Shaping a minibinder against ferric uptake regulation protein

The surface this binder covers on ferric uptake regulation protein is mostly helical, with a loop and a bit of strand along one side. It offers a hydrophobic patch of alanine, proline, leucine and tyrosine, bordered by arginines and glutamates.

Target sequence: MSEDMDTRTKAKTIEQALRNRGVRWTGQRQAIIEALVNTEEHLTAEELLHASRAIDESVSAPTVYRTLNLLVEAGMVSKRVFQGDSACYELLLGKGHHHHLIDVESGNIIEFTNEQLDELLDEFAAEKGYRIACHKVELFAVPINKPAPSDKPTAKPKKR

Starting binder, 86 residues: MPSAEQILSELRKSFKRRYGSTAGYELLVENGTPAAIDYAVDAFVLNYFENPELYSGLGEPLDKDDEDAMHAFDRAAKRALREAAQ

Predicted complex (target, then binder):
């Protein structure tokens, strides 16, 4: 049976990692992990709580927060805090390297991957005798050129 | 443990921070069902756990490894708003 192998494998890997850290495995944590592995992008703890309750309505806010905190400590989830907002969490296991370019003026976030960047990081770690288990790059930046706002949004830049 | 008054004060402020107004808080106090109250409190509790520095009116932050204290706070916050809504 090969159905859902990626999500099921992720869930088992997470379960084992938490059990190895002495965490009691409960139905609530099962529901939280199931919701987390079925998420393609980052989410807030509140969004995870809501998604978890679709699976097990007894899931509580403290259990969600504690589970996320344990996963961050285990290096399986990244936590990001953007200005003025709730923290965002992203499962690192089984994903390509998802990086963020944050426009600090607008708050827009561009998610990207880059194989050459990832290879460079792997080469650096290997030179030091390490294999990267996971990593994340965050670039805080401003636009180089801002298009002038106008009533005619279809205008294209033209060479002079 | 923060008092009910401290919790309600910070909860009300959290509505202004999150929604730009305390009107939703006031409606919950006036007409909130237990389910609506718990929904709003869940958002507040999670934000407090993640950003205790924003909630100085609640005193010293909870130990993030003290699961029992977190559950006690969750219950206290829900009780505080449910009692205020009576």
């Amino acid at each position: 049976m090969s159905e859902d192998m990626d999500t099921r494998t992720k869930a088992k890997t997470i379960e084992q990692a938490l059990r190895n850290r002495g965490v009691r495995w409960t139905g609530q944590r099962q529901a939280i992990i199931e919701a987390l592995v079925n998420t393609e992008e980052h989410l807030t703890a509140e969004e995870l709580l809501h998604a978890s309750r679709a699976i097990d309505e007894s899931v509580s806010a403290p259990t969600v927060y504690r589970t996320l905190n344990l996963l961050v400590e285990a290096g399986m989830v990244s936590k990001r805090v953007f200005q003025g907002d709730s923290a965002c969490y992203e499962l690192l296991l089984g994903k390509g390297h998802h990086h963020h370019l944050i426009d600090v003026e607008s708050g827009n976030i561009i998610e990207f991957t880059n194989e050459q960047l990832d290879e460079l990081l792997d080469e650096f770690a290997a030179e030091k005798g390490y294999r990267i288990a996971c990593h994340k790059v965050e670039l805080f930046a401003v636009p180089i050129n801002k298009p002038a706002p106008s009533d005619k949004p279809t205008a294209k830049p033209k060479k002079r | 443990m923060p008092s009910a008054e401290q919790i309600l004060s910070e909860l009300r402020k959290s509505f202004k921070r999150r929604y730009g107004s305390t009107a939703g808080y006031e409606l919950l106090v006036e007409n909130g069902t237990p389910a609506a109250i718990d929904y709003a409190v869940d958002a507040f509790v999670l934000n407090y756990f993640e950003n205790p520095e924003l909630y100085s009116g609640l005193g010293e932050p909870l130990d993030k490894d003290d699961e029992d204290a977190m559950h006690a706070f969750d219950r206290a916050a829900k009780r505080a708003l449910r009692e205020a809504a009576q």

Every structure and binding outcome here is computed, not measured.

At the start, Leu46 and Phe49 on the binder's third helix cover the patch, including target Ala61, Pro62 and Tyr65. Around them, binder Asp42, Asp65 and Glu67 pair with target Arg53, Arg66 and Arg29, respectively. Each variant makes two swaps in the baseline, the best design so far, so an outcome belongs to the pair.

The variant with serine 14 to phenylalanine and aspartate 74 to tyrosine is predicted to bind the target better. On the binder's fourth helix, Asp74 touches only target Pro62, whereas Tyr74 lies against Ala61 and Pro62 and hydrogen bonds to Arg53. Binder His71 also gains hydrogen bonds to target Ser60 and Thr63, though some packing is lost elsewhere. A ring with a polar tip plausibly suits this edge of the patch. Binder position 14, in the first helix, makes no lasting contact either way. Both swaps enter the baseline.

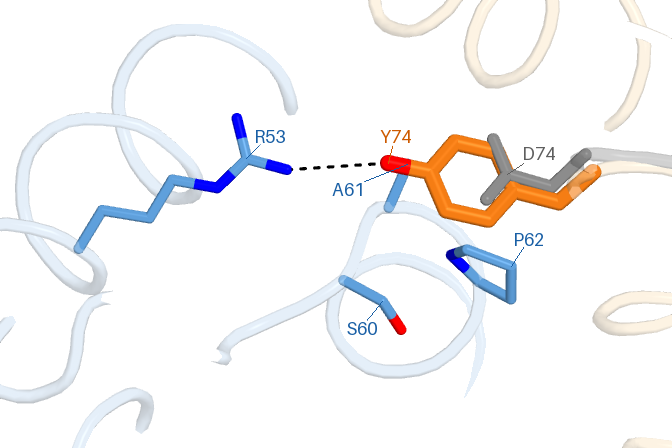
Aspartate 74 to tyrosine beside target Arg53, Ala61 and Pro62, with the old side chain gray, the new one orange and target residues blue. Dashes in these pictures mark polar contacts in a single prediction; some don't hold up in repeat predictions, and the text doesn't count them.

In this binder, arginine 18 to histidine with aspartate 42 to proline sharply reduces predicted binding. Binder Arg18 and Asp42 form salt bridges to target Glu46 and Arg53 in the baseline, and the variant cannot be placed reliably. Both bridges are probably lost, and proline may distort the third helix.

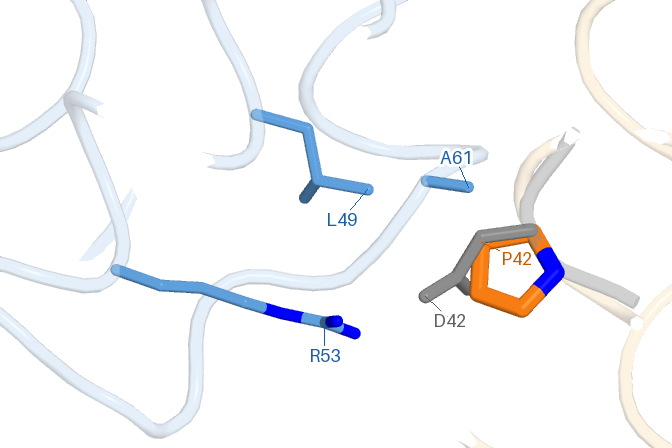
Aspartate 42 to proline near target Leu49, Arg53 and Ala61.

With aspartate 42 to tryptophan and leucine 46 to tryptophan, the variant is modelled as a much weaker binder. Binder Leu46 normally nestles against target Ala45, Glu46 and Ala61. No trustworthy arrangement emerges, but two bulky rings may crowd this area while removing the acid that pairs with target Arg53.

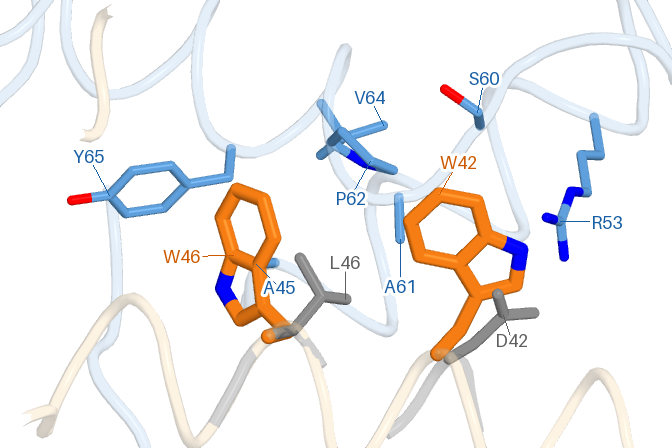
Leucine 46 and aspartate 42 to tryptophan, overlaid on the baseline pose near target Ala45, Arg53 and Ala61.

Against the baseline, alanine 43 to arginine plus histidine 71 to phenylalanine is expected to bind more weakly. Binder Ala43 only grazes target Glu46, while His71 rests on target Pro62 and bonds to Ser60 and Thr63. The new geometry is uncertain, but phenylalanine cannot make those hydrogen bonds, which may contribute.

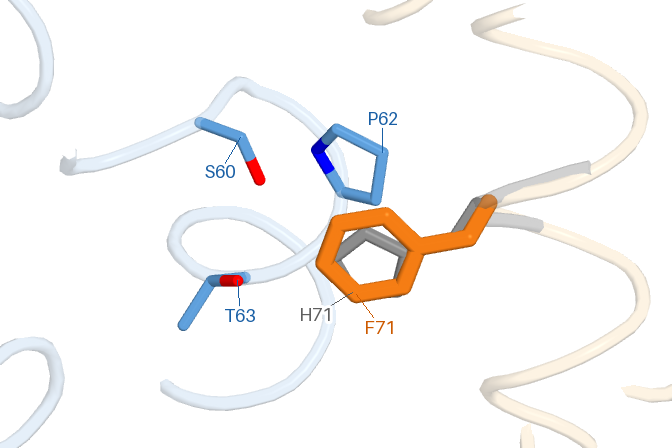
Histidine 71 to phenylalanine near target Ser60, Pro62 and Thr63.

Next is aspartate 65 to methionine with tyrosine 74 to lysine, computed to bind far more weakly. The swaps remove the binder loop's acid facing target Arg66 and the ring covering target Ala61 and Pro62. Lysine might also repel target Arg53, although there is no dependable structure to check.

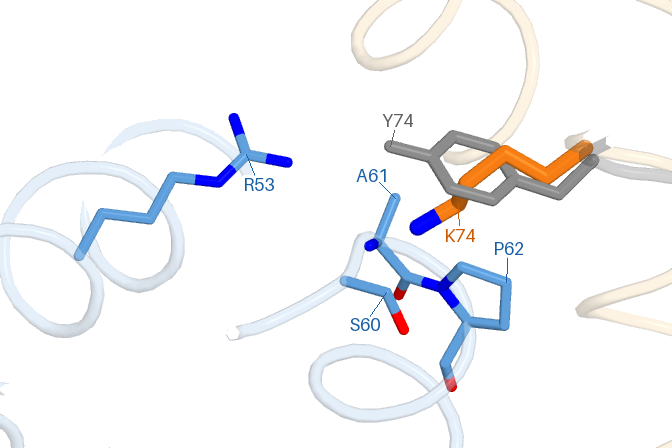
Tyrosine 74 to lysine, overlaid on the baseline pose near target Arg53, Ala61 and Pro62.

With leucine 54 to phenylalanine and glutamate 67 to lysine, predicted binding falls far below the baseline. Leu54, in the binder's loop, just brushes target Asp85, while binder Glu67 bridges to target Arg29 and leans on Arg66. The docking is unresolved, but a positive charge between two arginines is a likely problem.

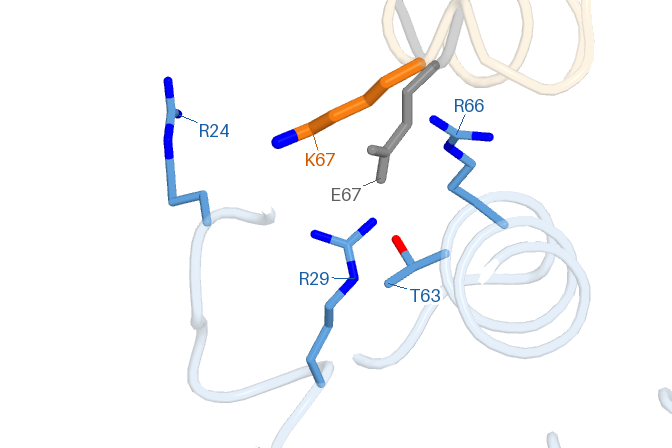
Glutamate 67 to lysine, overlaid on the baseline pose near target Arg29 and Arg66.

The variant with arginine 18 to glutamine and aspartate 65 to tyrosine is predicted to bind worse. Both swaps neutralize salt bridge partners, those of target Glu46 and Arg66. The complex is poorly defined, so I can only infer that neutral polar groups substitute badly for these charges.

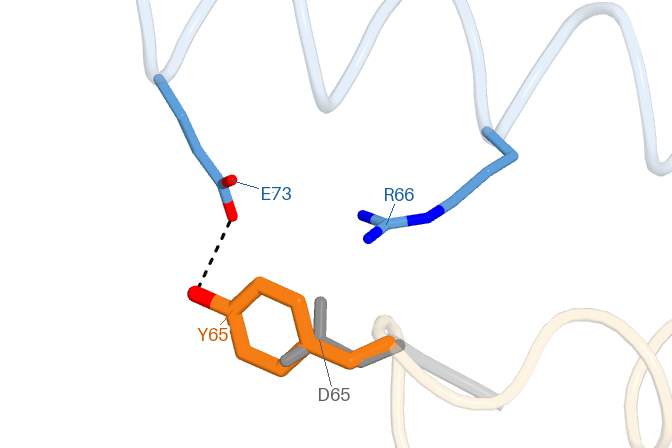
Aspartate 65 to tyrosine near target Arg66 and Glu73.

Swapping arginine 17 to glutamate and phenylalanine 49 to isoleucine greatly reduces modelled binding. Binder Arg17 hardly reaches target Asp85, but Phe49 sits against target Pro62 and Tyr65. The variant has no clear placement. Isoleucine may cover those rings less well, and glutamate may repel the target's aspartate.

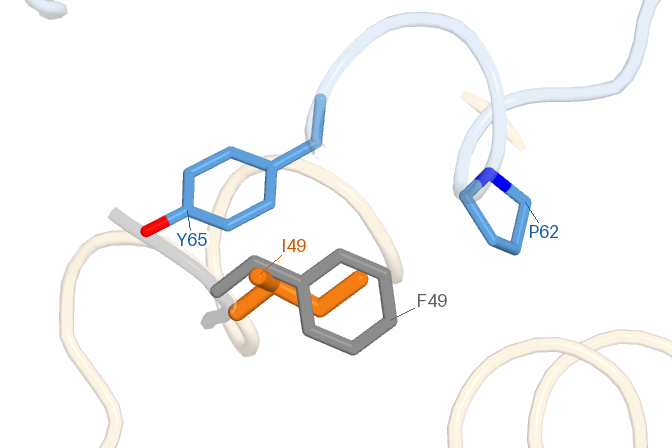
Phenylalanine 49 to isoleucine near target Pro62 and Tyr65.

Asparagine 47 to proline with glutamate 50 to leucine gives a much weaker predicted binder. In the baseline, these third-helix residues hydrogen bond to target Asp85 and Tyr89, respectively. Neither new side chain can do that, and proline may bend the helix, though the resulting complex is too uncertain to read.

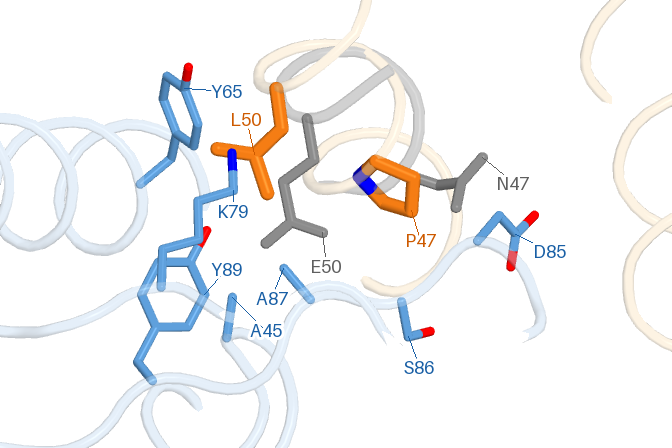
Glutamate 50 to leucine and asparagine 47 to proline, overlaid on the baseline pose near target Tyr65, Asp85 and Tyr89.

Compared with the baseline, leucine 46 to phenylalanine plus lysine 64 to arginine is expected to bind more weakly. Binder Lys64, in the loop, forms a salt bridge with target Glu73 and a backbone hydrogen bond with Arg66. Arginine keeps the charge, so I suspect the larger ring near target Ala45 and Ala61, without a reliable structure to confirm it.

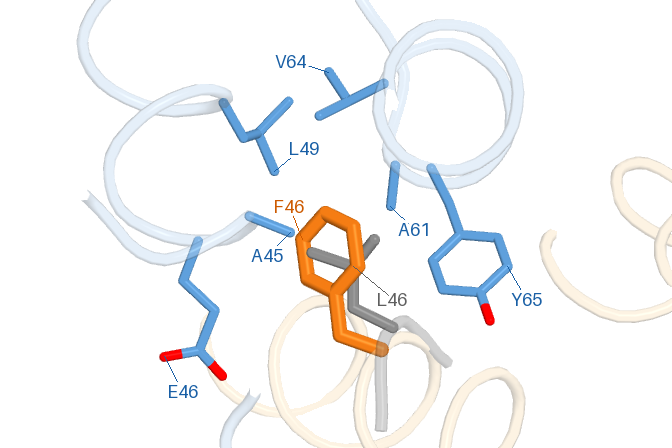
Leucine 46 to phenylalanine near target Ala45, Glu46 and Ala61.

Next, leucine 46 to phenylalanine comes with glutamate 50 to phenylalanine, and computed binding is far weaker. The contacts cannot be assigned, but the binder gives up the carboxylate that bonds to target Tyr89. The steeper fall than in the previous variant suggests that binder Glu50 matters.

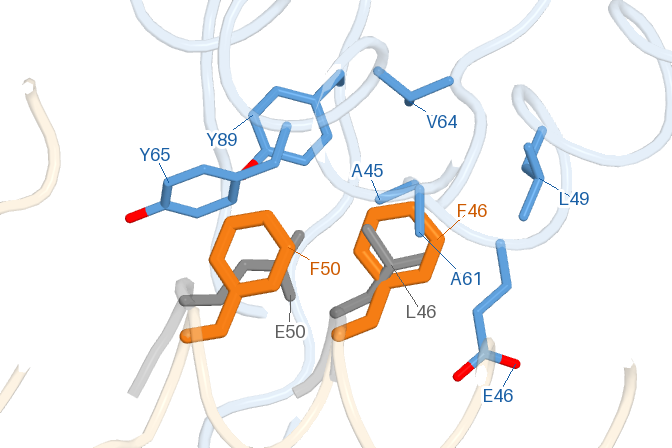
Leucine 46 and glutamate 50 to phenylalanine near target Ala45, Tyr65 and Tyr89.

With phenylalanine 49 to histidine and glutamate 67 to isoleucine, the binder is predicted to rank below the baseline. Binder His49 keeps the contacts with target Tyr65 but leaves Pro62. Binder Ile67 touches target Pro62 and Arg66 but cannot bridge to Arg29. Hydrogen bonds to target Arg66 and Thr63 also disappear elsewhere, and the new packing apparently fails to compensate.

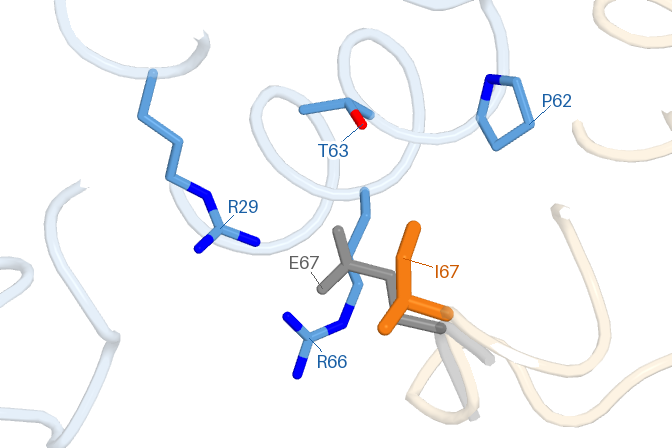
Glutamate 67 to isoleucine near target Arg29, Pro62 and Arg66.

The variant with aspartate 42 to glutamine and leucine 46 to glutamate is modelled to bind far worse. It finds no convincing position on the target. Plausibly, it suffers from losing the charge opposite target Arg53 and from putting an acid on the hydrophobic patch beside target Glu46.

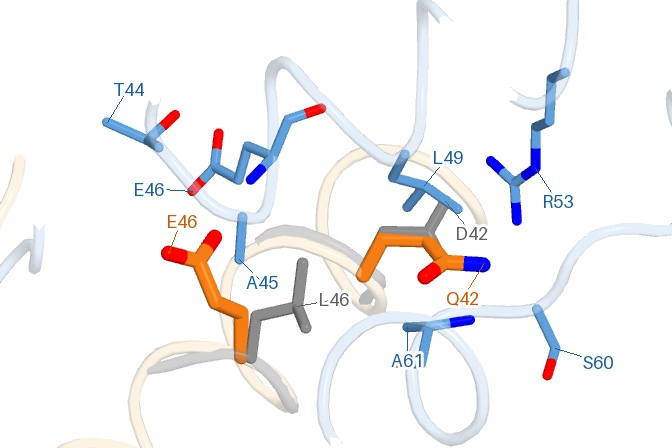
Leucine 46 to glutamate and aspartate 42 to glutamine, overlaid on the baseline pose near target Glu46, Leu49 and Arg53.

In this binder, tyrosine 39 to arginine with lysine 64 to glutamine greatly boosts predicted binding. On the third helix, binder Tyr39 rests against target His50, while Arg39 has no stable partner. Binder Gln64 trades the salt bridge with target Glu73 for packing and a hydrogen bond with Tyr65, keeping the backbone bond to Arg66. Closer engagement of that tyrosine may help, but neither swap is tested alone. Both join the baseline.

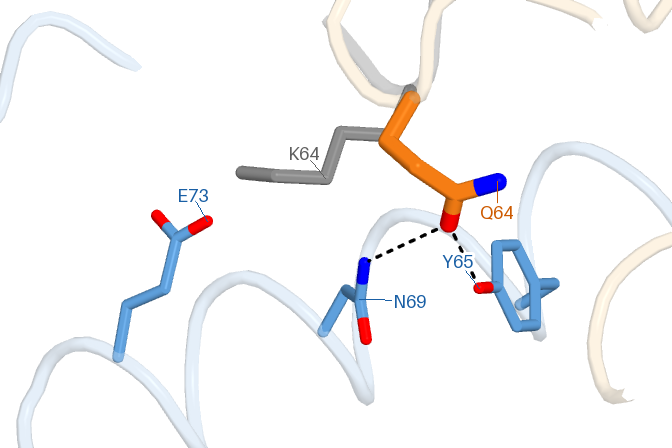
Lysine 64 to glutamine near target Tyr65, Asn69 and Glu73.

Glutamine 64 to leucine with alanine 72 to arginine is predicted to be about as effective as the baseline. Binder Leu64 only skims target Tyr65 and Arg66, and position 72, on the fourth helix, has no steady contact before or after. Glutamine's hydrogen bond thus seems dispensable, leaving the previous gain poorly explained by contacts. The baseline stays.

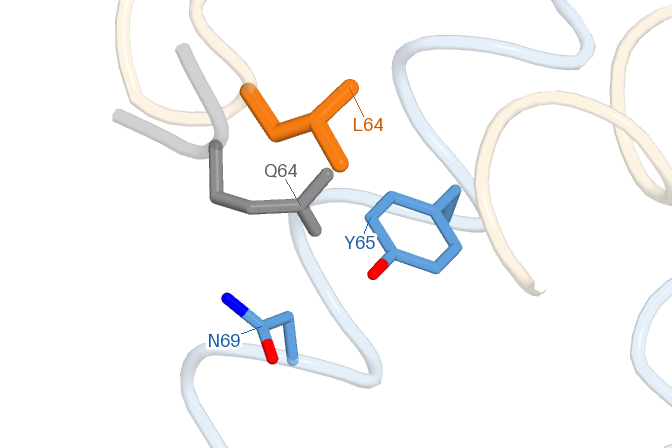
Glutamine 64 to leucine near target Tyr65 and Asn69.

Against the baseline, asparagine 51 to glutamine plus glutamate 67 to tryptophan is expected to bind more weakly. In the binder's loop, Gln51 keeps the bonds to the backbone of target Gly84 and Asp85 and reaches Val81. Binder Trp67 still touches target Arg66, but the bridge to Arg29 goes, as does binder Asp65's bridge to Arg66. Lost charge pairing is the likelier cause.

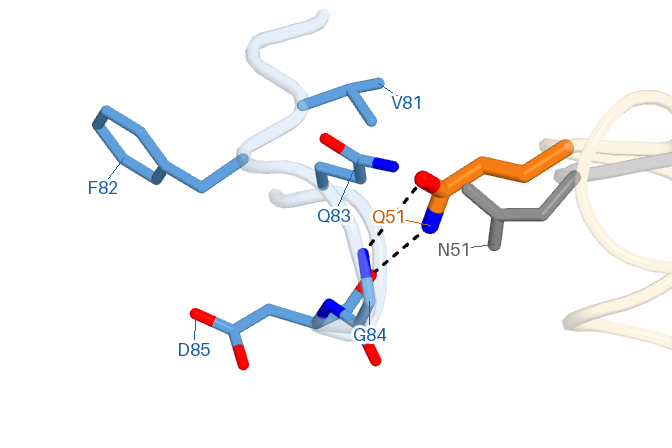
Asparagine 51 to glutamine near target Val81, Gly84 and Asp85.

Next is glutamate 50 to lysine with histidine 71 to phenylalanine, computed to bind much more weakly. Binder Glu50 lies against target Tyr65 and Ala87, bonding to Tyr89 and the Ala87 backbone, whereas Lys50 bonds only to the Asp85 backbone. Binder Phe71 stays on target Pro62 but loses the bond to Thr63. Polar contacts gained elsewhere seem unable to replace these.

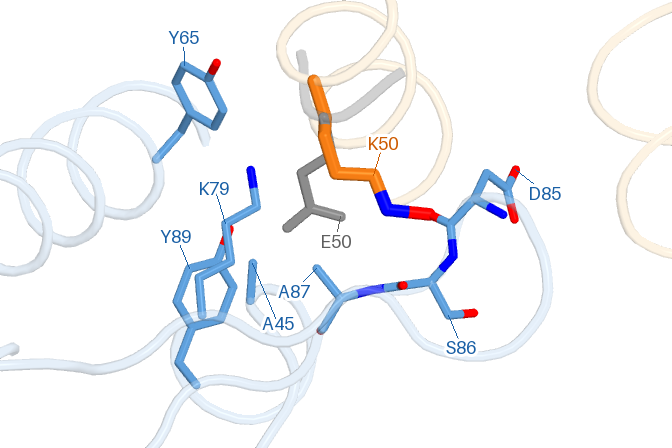
Glutamate 50 to lysine near target Tyr65, Asp85, Ala87 and Tyr89.

With leucine 46 to phenylalanine and tyrosine 74 to asparagine, predicted binding ranks below the baseline. Binder Phe46 keeps leucine's partners and adds target Leu49, Val64 and Tyr65. Binder Asn74 retains only target Pro62, losing Ser60, Ala61 and the bond to Arg53, and binder Lys78 now sits near that like-charged arginine. Broader contact at one position need not mean a better interface.

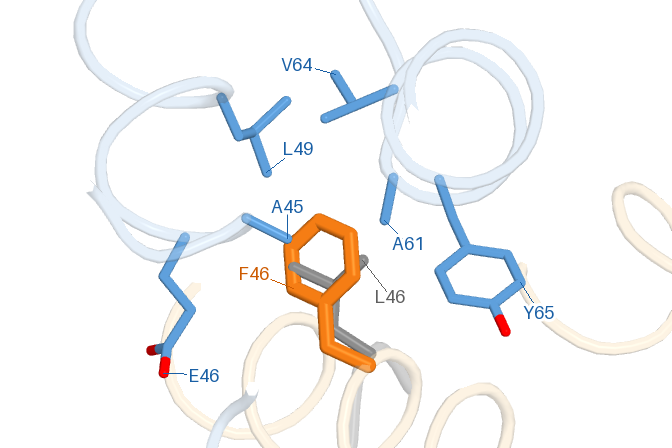
Leucine 46 to phenylalanine near target Leu49, Ala61, Val64 and Tyr65.

The best design carries serine 14 to phenylalanine, tyrosine 39 to arginine, lysine 64 to glutamine and aspartate 74 to tyrosine. It is predicted to bind far better than the start, with a confidently modelled interface.

Final sequence: MPSAEQILSELRKFFKRRYGSTAGYELLVENGTPAAIDRAVDAFVLNYFENPELYSGLGEPLDQDDEDAMHAFYRAAKRALREAAQ

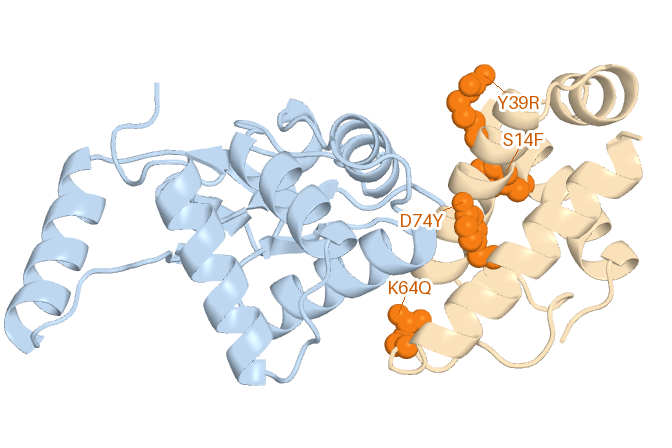
The final complex, with the target pale blue, the binder pale orange and side chains that differ from the start as orange spheres.

For this target, the predictions favor a modestly sized hydrophobic center: binder Leu46 against target Ala45 and Ala61, binder Phe49 against target Pro62 and Tyr65, and binder Tyr74 reaching across the patch to target Arg53. Around it, they favor acids at binder positions 42, 65 and 67 facing the target's arginines, and binder Arg18 facing target Glu46. Binder Glu50 and His71 supply hydrogen bonds to target Tyr89 and Thr63, while binder Asn47 and Asn51 hold the target's loop backbone. With Arg39 present in the binder, position 64 appears to accept neutral glutamine or leucine.

Bearing in mind that all swaps come in pairs, the predictions disfavor aromatic or acidic side chains at binder position 46, prolines in the third helix, and neutralizing or reversing the binder's interface acids.